The target is a bacterial methyltransferase domain-containing protein.

Target sequence: MKHIRKLYEHLGVDKYYKDYGNQYQNPHNQQIEELITKNKNRLDYSSVLDFCAGGGEISWVLQELGYTSFTGSDPYTHQLYKKNLAQQCYQWSFDDVIKGKLTGKYSCIISSFAMHLCDEQKLYPLVIQLFQHSKSLVILTPHKRPELENINGVELDFIDYVFTEKGKKVFLKHYKYSF

Starting binder sequence: MSIDEEDLTEEQKKFLKRFKNYFLNVVKYIEKYGGSDKNKPEAIEIAFVLFIKLLENFLKFFKK

Backbone model:
């Protein structure tokens, strides 16, 4: 409550509504934590980009696990991420990434519940650009789609999952860029 | 000299496989979206940006 009021005062009503309208309303925070933790010995978290980071749910787990090199990216919540995590968060949109504005090299790019927001015709060039910055892309999603295996050089390495309280699956899909 | 199957190092061969795959992915994108009357201008612009990025990576790699 104190934190929410302070944030409200700093960000203003309109931005608070856009940025915090869904704060703590990601119903999958537990599943995100379980999946990221469960797979820490199979994935390289040494330099992570939390892509479409939202409030930083993935980054919180990485921080709890003791990792110190992670960066966010979200066109709408980048200021909230910076406040919550005390880490860099870039304001890159999907179009910004497609146009080549993404910088850095990462051991892993992780994105939760966001890739379905990318227009179908833009998903392919988005993924092509992400793989210029990492050989490892991790997608957390309740969906079996998208199927990124159709992109040359991209391989689905493994799928893991956990269950929600309602018995529905949340997947972790690890894609590798093979060269 | 022994049989010399390639003039390229292993690192260079790996880069050229990535270059080829990237190029083919851009061609595949154009084939899928470049014929649409409504999407064609945007798809061509995106393909151009992707090709420019590919060429930049090529130059950077071979400049050592």

Every structure and every effect on binding described here is predicted by computation rather than measured.

What happens when the starting binder, the first reference, receives Asn21Val and Asn25Tyr?

Result: The variant scores below the reference and is set aside. Both mutations replace small amides in helix 1 with more hydrophobic side chains. Neither design can be placed reliably on the target, so contacts cannot explain the difference.

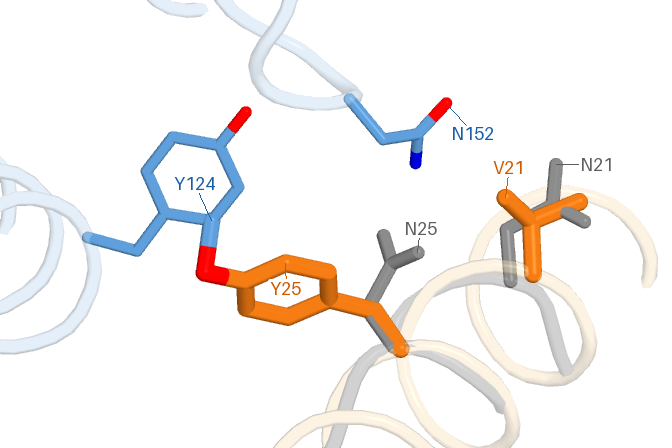
Asn21Val and Asn25Tyr near target Tyr124 and Asn152, with the old binder laid onto the new pose, old side chains in gray, new ones in orange and target residues in blue. Dashes in these pictures mark polar contacts in a single prediction; some don't hold up in repeat predictions, and the text doesn't count them.

What do Arg18Tyr in helix 1 and Phe51Leu in helix 2 do?

Result: The modelled interface improves, and this variant becomes the reference. Where the starting binder has no dependable placement, its new Tyr18 lies against target Gln132 and Tyr177 and hydrogen-bonds to the glutamine. Binder Leu51 makes no consistent contact with the target but could act through the binder's fold, so neither mutation can take sole credit.

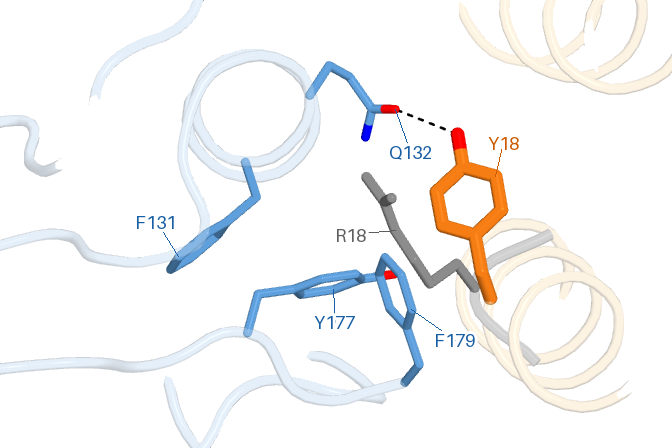
Arg18Tyr beside target Phe131, Gln132, Tyr177 and Phe179.

How does Asn25Asp, in helix 1, fare?

Result: Predicted binding is about the same, and Asn25 stays. Either side chain touches target Ile151 and hydrogen-bonds to both the backbone and side chain of target Asn152, suggesting that the similarly sized aspartate can do much the same job. Some of its packing shifts from target Ile128 to Tyr124, and binder Lys28 loses a hydrogen bond to the backbone of target Asn150.

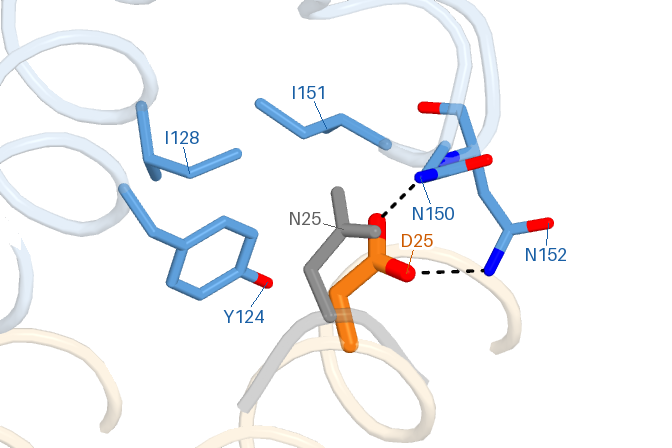
Asn25Asp among target Tyr124, Ile128, Ile151 and Asn152.

What follows from Tyr33Met in helix 1 with Ile46Val in helix 2?

Result: The variant is predicted to bind more weakly and is dropped. In the reference, binder Tyr33 rests on target Gln121, and binder Ile46 on target Ile98 and Pro125. With both mutations the binder's position becomes uncertain. The smaller side chains may cover these surfaces less well, though their effects are not separated.

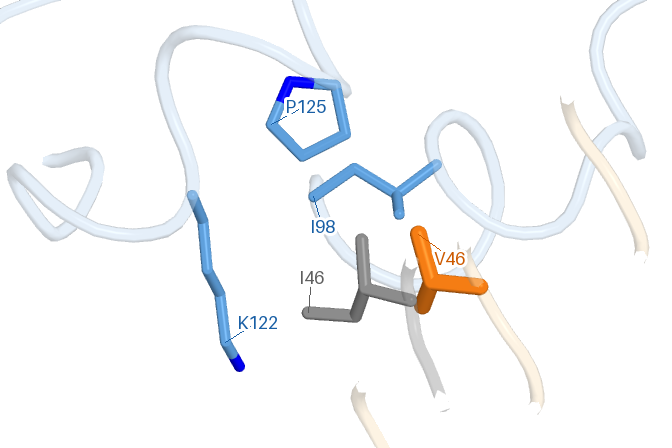
Ile46Val with target Ile98, Lys122 and Pro125.

What if helix 1 carries Asn21Gln and Tyr29Trp?

Result: The pair is predicted to boost binding, and both enter the reference. Binder Gln21 touches target Asn152, as the asparagine does. Binder Trp29 retains the tyrosine's hydrogen bond to the backbone of target Gln121 and its contact with target Pro125, while also reaching target Tyr124. A broader ring that still donates a hydrogen bond plausibly helps, but it is not tested alone. Elsewhere, binder Glu45 gains a salt bridge to target Lys99 and binder Tyr33 meets target Lys122, while binder Tyr18 lets go of target Gln132.

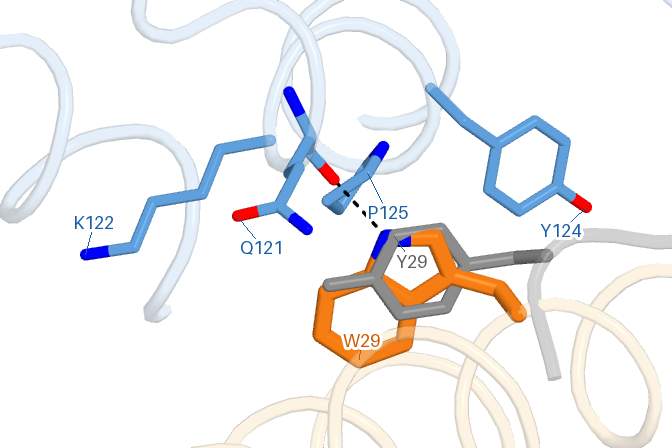
Tyr29Trp beside target Gln121, Lys122, Tyr124 and Pro125.

How does the binder respond to Phe15Leu in helix 1 and Glu45Arg in helix 2?

Result: The modelled interface deteriorates sharply, and neither mutation is kept. In the reference, binder Phe15 leans on target Phe179 and binder Glu45 pairs with target Lys99, whereas the variant has no reliable binding position. Arginine would face that lysine with a like charge, and leucine removes an aromatic ring. Either or both could be responsible.

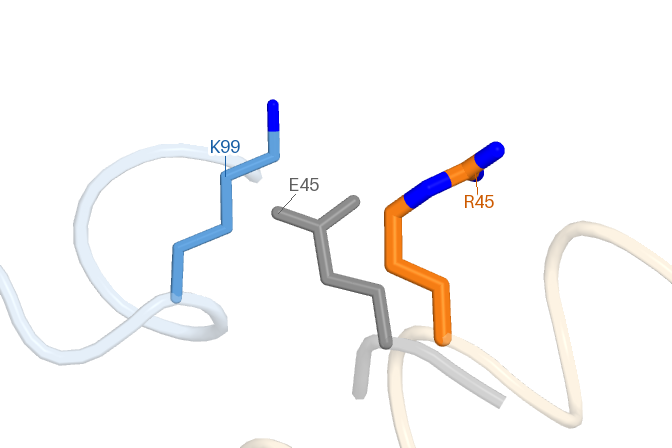
Glu45Arg and target Lys99.

What is the effect of Asn57Lys in helix 2?

Result: The variant scores level with the reference, which remains in place. Binder Asn57 hydrogen-bonds to target Gln132, while the longer lysine only grazes it. That bond appears to contribute little in this setting.

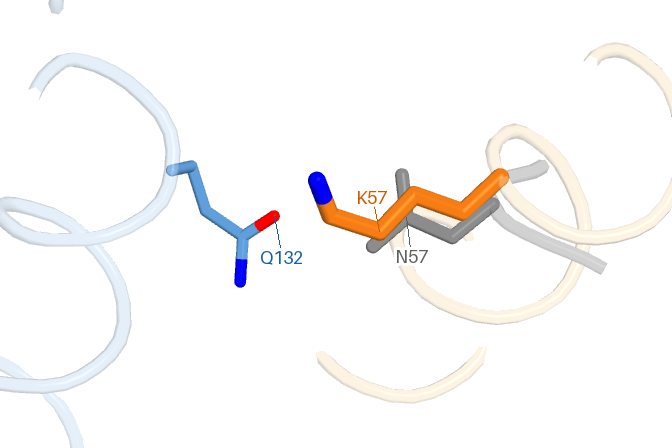
Asn57Lys and target Gln132.

What comes of Tyr18Trp in helix 1 together with Lys53Leu in helix 2?

Result: Predicted binding is essentially unchanged, and the pair is not adopted. Binder Trp18 preserves the packing against target Tyr177 and Phe179, adding hydrogen bonds to that tyrosine and, through its own backbone, to target Asn152. Binder Leu53 lies against target Gln132 just as the lysine does. The contacts do not explain why the extra bonds bring no net gain.

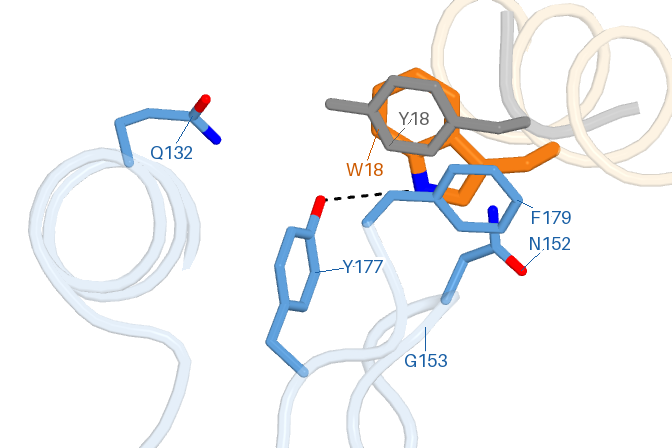
Tyr18Trp among target Gln132, Asn152, Tyr177 and Phe179.

What does Glu42Tyr do in helix 2?

Result: It is predicted to diminish binding, so Glu42 stays. The glutamate sits near the like charge of target Asp95 but forms a salt bridge with target Lys122. Tyrosine removes both interactions and simply rests against the lysine, so the salt bridge seems to outweigh the repulsion. Packing is also lost between binder Tyr33 and target Lys122, and between binder Glu45 and target Lys99.

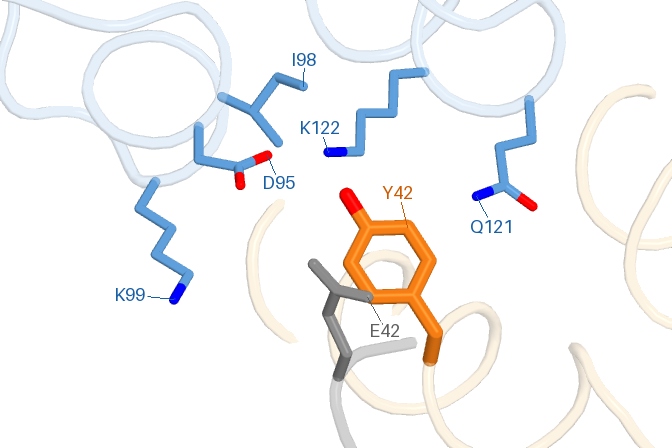
Glu42Tyr near target Asp95, Lys99 and Lys122.

What happens when Tyr18Lys in helix 1 accompanies Asn57Lys in helix 2?

Result: The variant is predicted to bind more tightly and becomes the reference. Binder Lys18 leaves target Tyr177, stays against target Phe179 and hydrogen-bonds to the backbone of target Ser178. Binder Lys57 maintains the hydrogen bond to target Gln132, and also touches target Phe179 and bonds to its backbone. Binder Tyr22 and Leu54 gain contact with that phenylalanine too. Long, flexible donors may suit the backbone oxygens at the end of the target chain. Since Asn57Lys alone is neutral, the gain seems to need Tyr18Lys, by itself or in partnership.

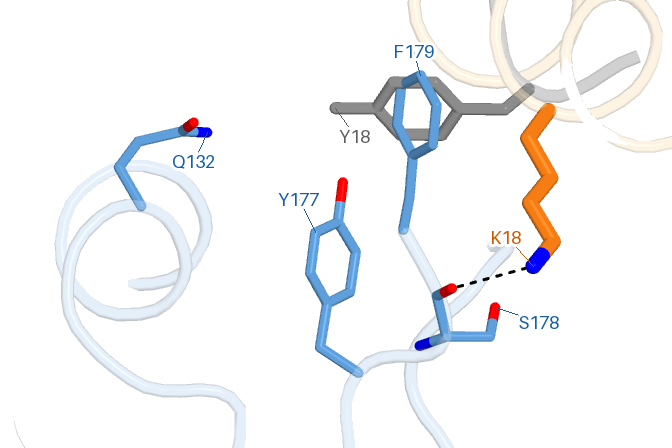
Tyr18Lys with target Gln132, Tyr177, Ser178 and Phe179.

How do Trp29Gln in helix 1 and Leu50Asp in helix 2 fare?

Result: This variant scores far below the reference and is discarded. Binder Trp29 covers target Tyr124 and Pro125, and binder Leu50 covers target Pro125, Ile128 and Gln129. Once they are replaced, no trustworthy arrangement of the complex emerges. Losing the ring and burying a charge against this largely nonpolar patch are both plausible causes.

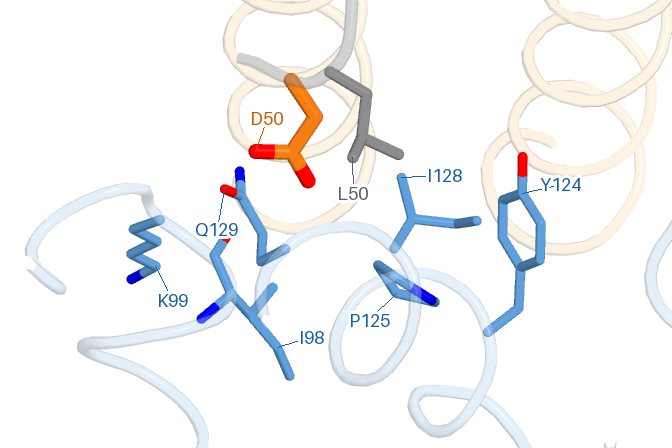
Leu50Asp near target Pro125, Ile128 and Gln129, with the variant laid onto the earlier design's pose.

What if Asn25Phe in helix 1 is combined with Val49Tyr in helix 2?

Result: The binder is predicted to bind much more weakly, and the reference stands. Binder Asn25 lies against target Tyr124 and binder Val49 against target Lys99, but the variant cannot be positioned with confidence. One or both aromatic rings may be too bulky for sites that hold compact side chains.

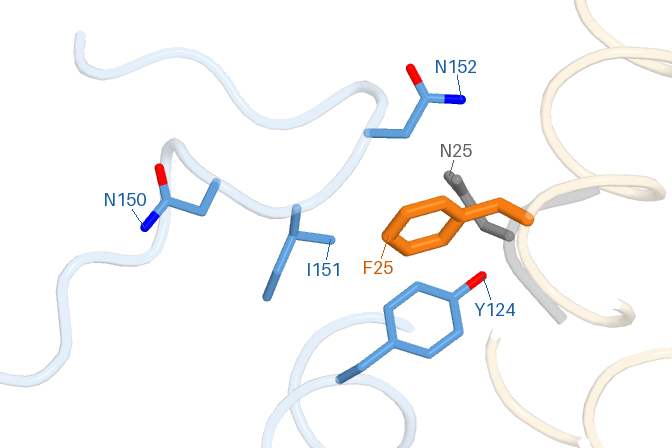
Asn25Phe beside target Tyr124, Asn150, Ile151 and Asn152.

What is the effect of Ile46Ala in helix 2?

Result: The modelled interface deteriorates greatly, so Ile46 is retained. The isoleucine fits against target Ile98 and Pro125, and trimming it to a methyl group is enough to leave the binder without a reliable placement. Hydrophobic bulk here appears essential, consistent with the poorer showing of the variant containing Ile46Val.

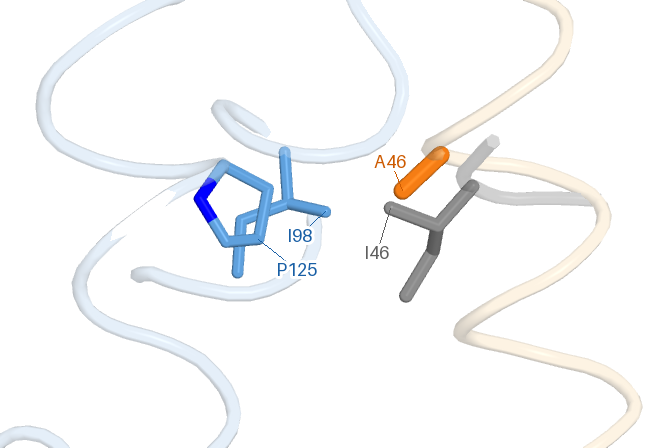
Ile46Ala with target Ile98 and Pro125.

What do Leu50Tyr and Lys53Arg, both in helix 2, do together?

Result: They are predicted to diminish binding severely and are not kept. Binder Leu50 sits on target Pro125, Ile128 and Gln129, with binder Lys53 against target Gln132, whereas the variant's position is unresolved. Tyrosine may crowd the leucine's site or bury its hydroxyl there, although the arginine may also contribute.

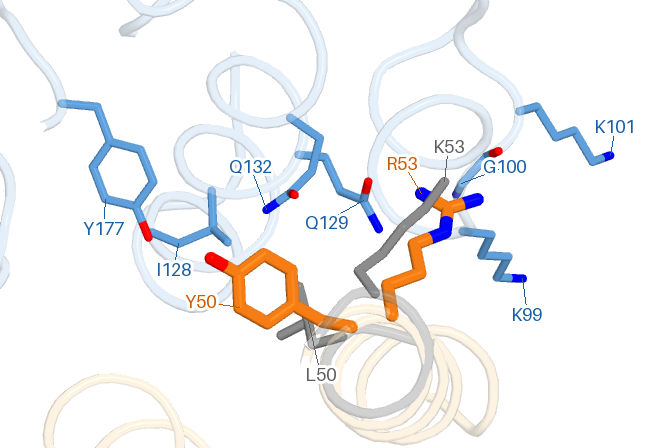
Leu50Tyr and Lys53Arg near target Ile128, Gln129 and Gln132, with the variant laid onto the earlier design's pose.

How does the binder respond to Ile44Leu in helix 2?

Result: Predicted binding holds steady, and Ile44 stays. Neither side chain consistently touches the target, which probably explains why exchanging these similar hydrophobic residues matters little.

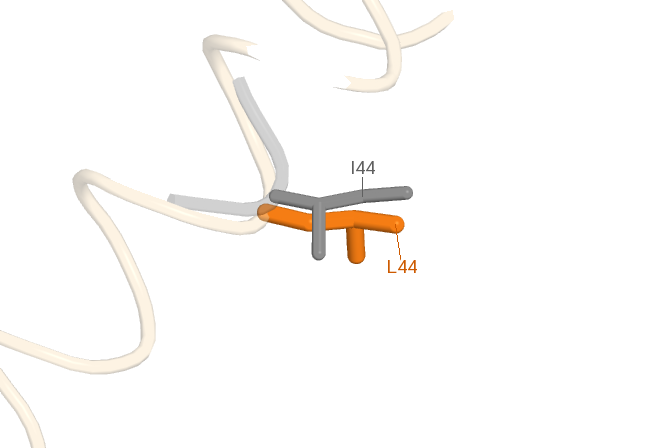
Ile44Leu, with no target residue close enough to be drawn.

What follows from Lys53Gln in helix 2?

Result: The variant scores above the reference and replaces it. Binder Gln53 still lies against target Gln132 and now hydrogen-bonds to both it and target Gln129. Binder Tyr22 also gains a hydrogen bond to target Gln132. An amide can both donate and accept hydrogen bonds, which likely suits these glutamines better than lysine does.

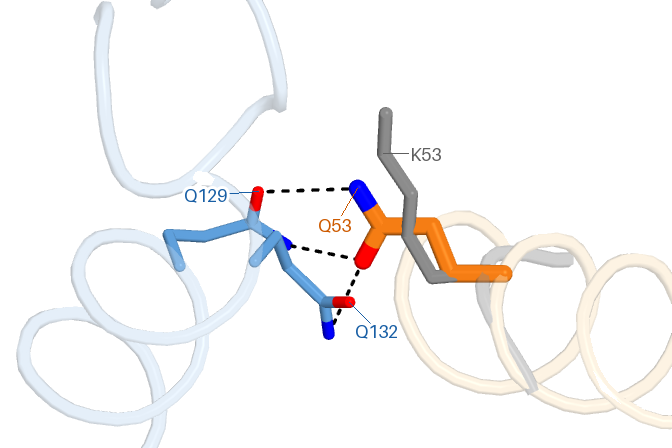
Lys53Gln beside target Gln129 and Gln132.

What comes of Tyr22Ser in helix 1 with Asn39Asp in helix 2?

Result: The modelled interface deteriorates, and the reference is kept. Binder Ser22 still touches target Phe179 but lacks the tyrosine's contact with target Ile128 and its hydrogen bond to target Gln132. Binder Gln53 and Lys57 lose their bonds to that glutamine as well, though binder Asn25 gains one to target Asn152. Binder position 39 has no lasting target contact in either form, so the missing ring is the likelier cause, without being isolated.

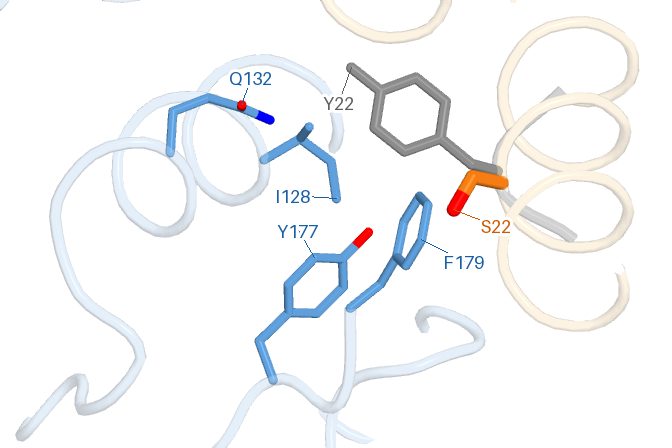
Tyr22Ser among target Ile128, Gln132, Tyr177 and Phe179.

Which design comes out best overall?

It is the Lys53Gln variant, which scores far above the start and has a confidently predicted interface. In all, it carries Arg18Lys (by way of tyrosine), Asn21Gln, Tyr29Trp, Phe51Leu, Lys53Gln and Asn57Lys.

Final binder sequence: MSIDEEDLTEEQKKFLKKFKQYFLNVVKWIEKYGGSDKNKPEAIEIAFVLLIQLLEKFLKFFKK

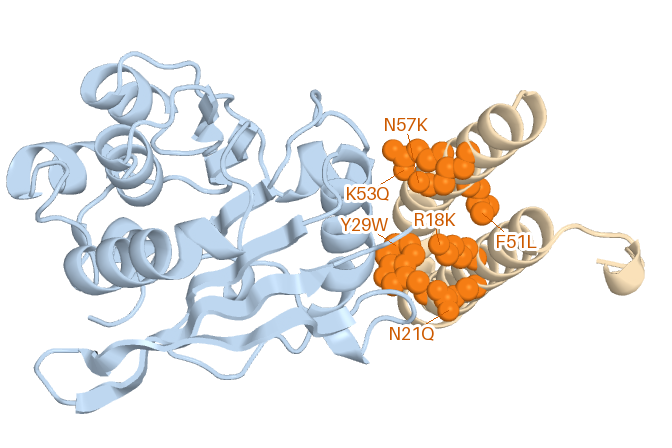
The whole final complex, with the target in pale blue, the binder in pale orange and the side chains that differ from the start as orange spheres.

What does this target want from a binder?

The predictions favor a hydrophobic center, with binder Trp29, Ile46 and Leu50 covering target Ile98, Tyr124, Pro125 and Ile128. The evidence is most direct for Ile46, since the others change only in paired mutations. Beside this center, they favor acidic side chains at binder positions 42 and 45, facing target Lys122 and Lys99 respectively.

Toward the other end of the interface, the favored binder offers Gln53 to target Gln129 and Gln132, and a tyrosine at position 22 that spans target Ile128, Gln132 and Phe179. Binder Phe15 and Leu54 add nonpolar contact with that phenylalanine, while binder Lys18 and Lys57 hydrogen-bond to the target's last residues. A compact polar side chain, asparagine or aspartate, suits binder position 25.

The predictions argue against shrinking binder Ile46 or trading binder Glu42 for tyrosine. With the caution due to paired mutations, they also discourage a charge or a large ring at binder position 50, a positive charge at 45, aromatic bulk at 25 and 49, and loss of the rings at 15, 22, 29 and 33.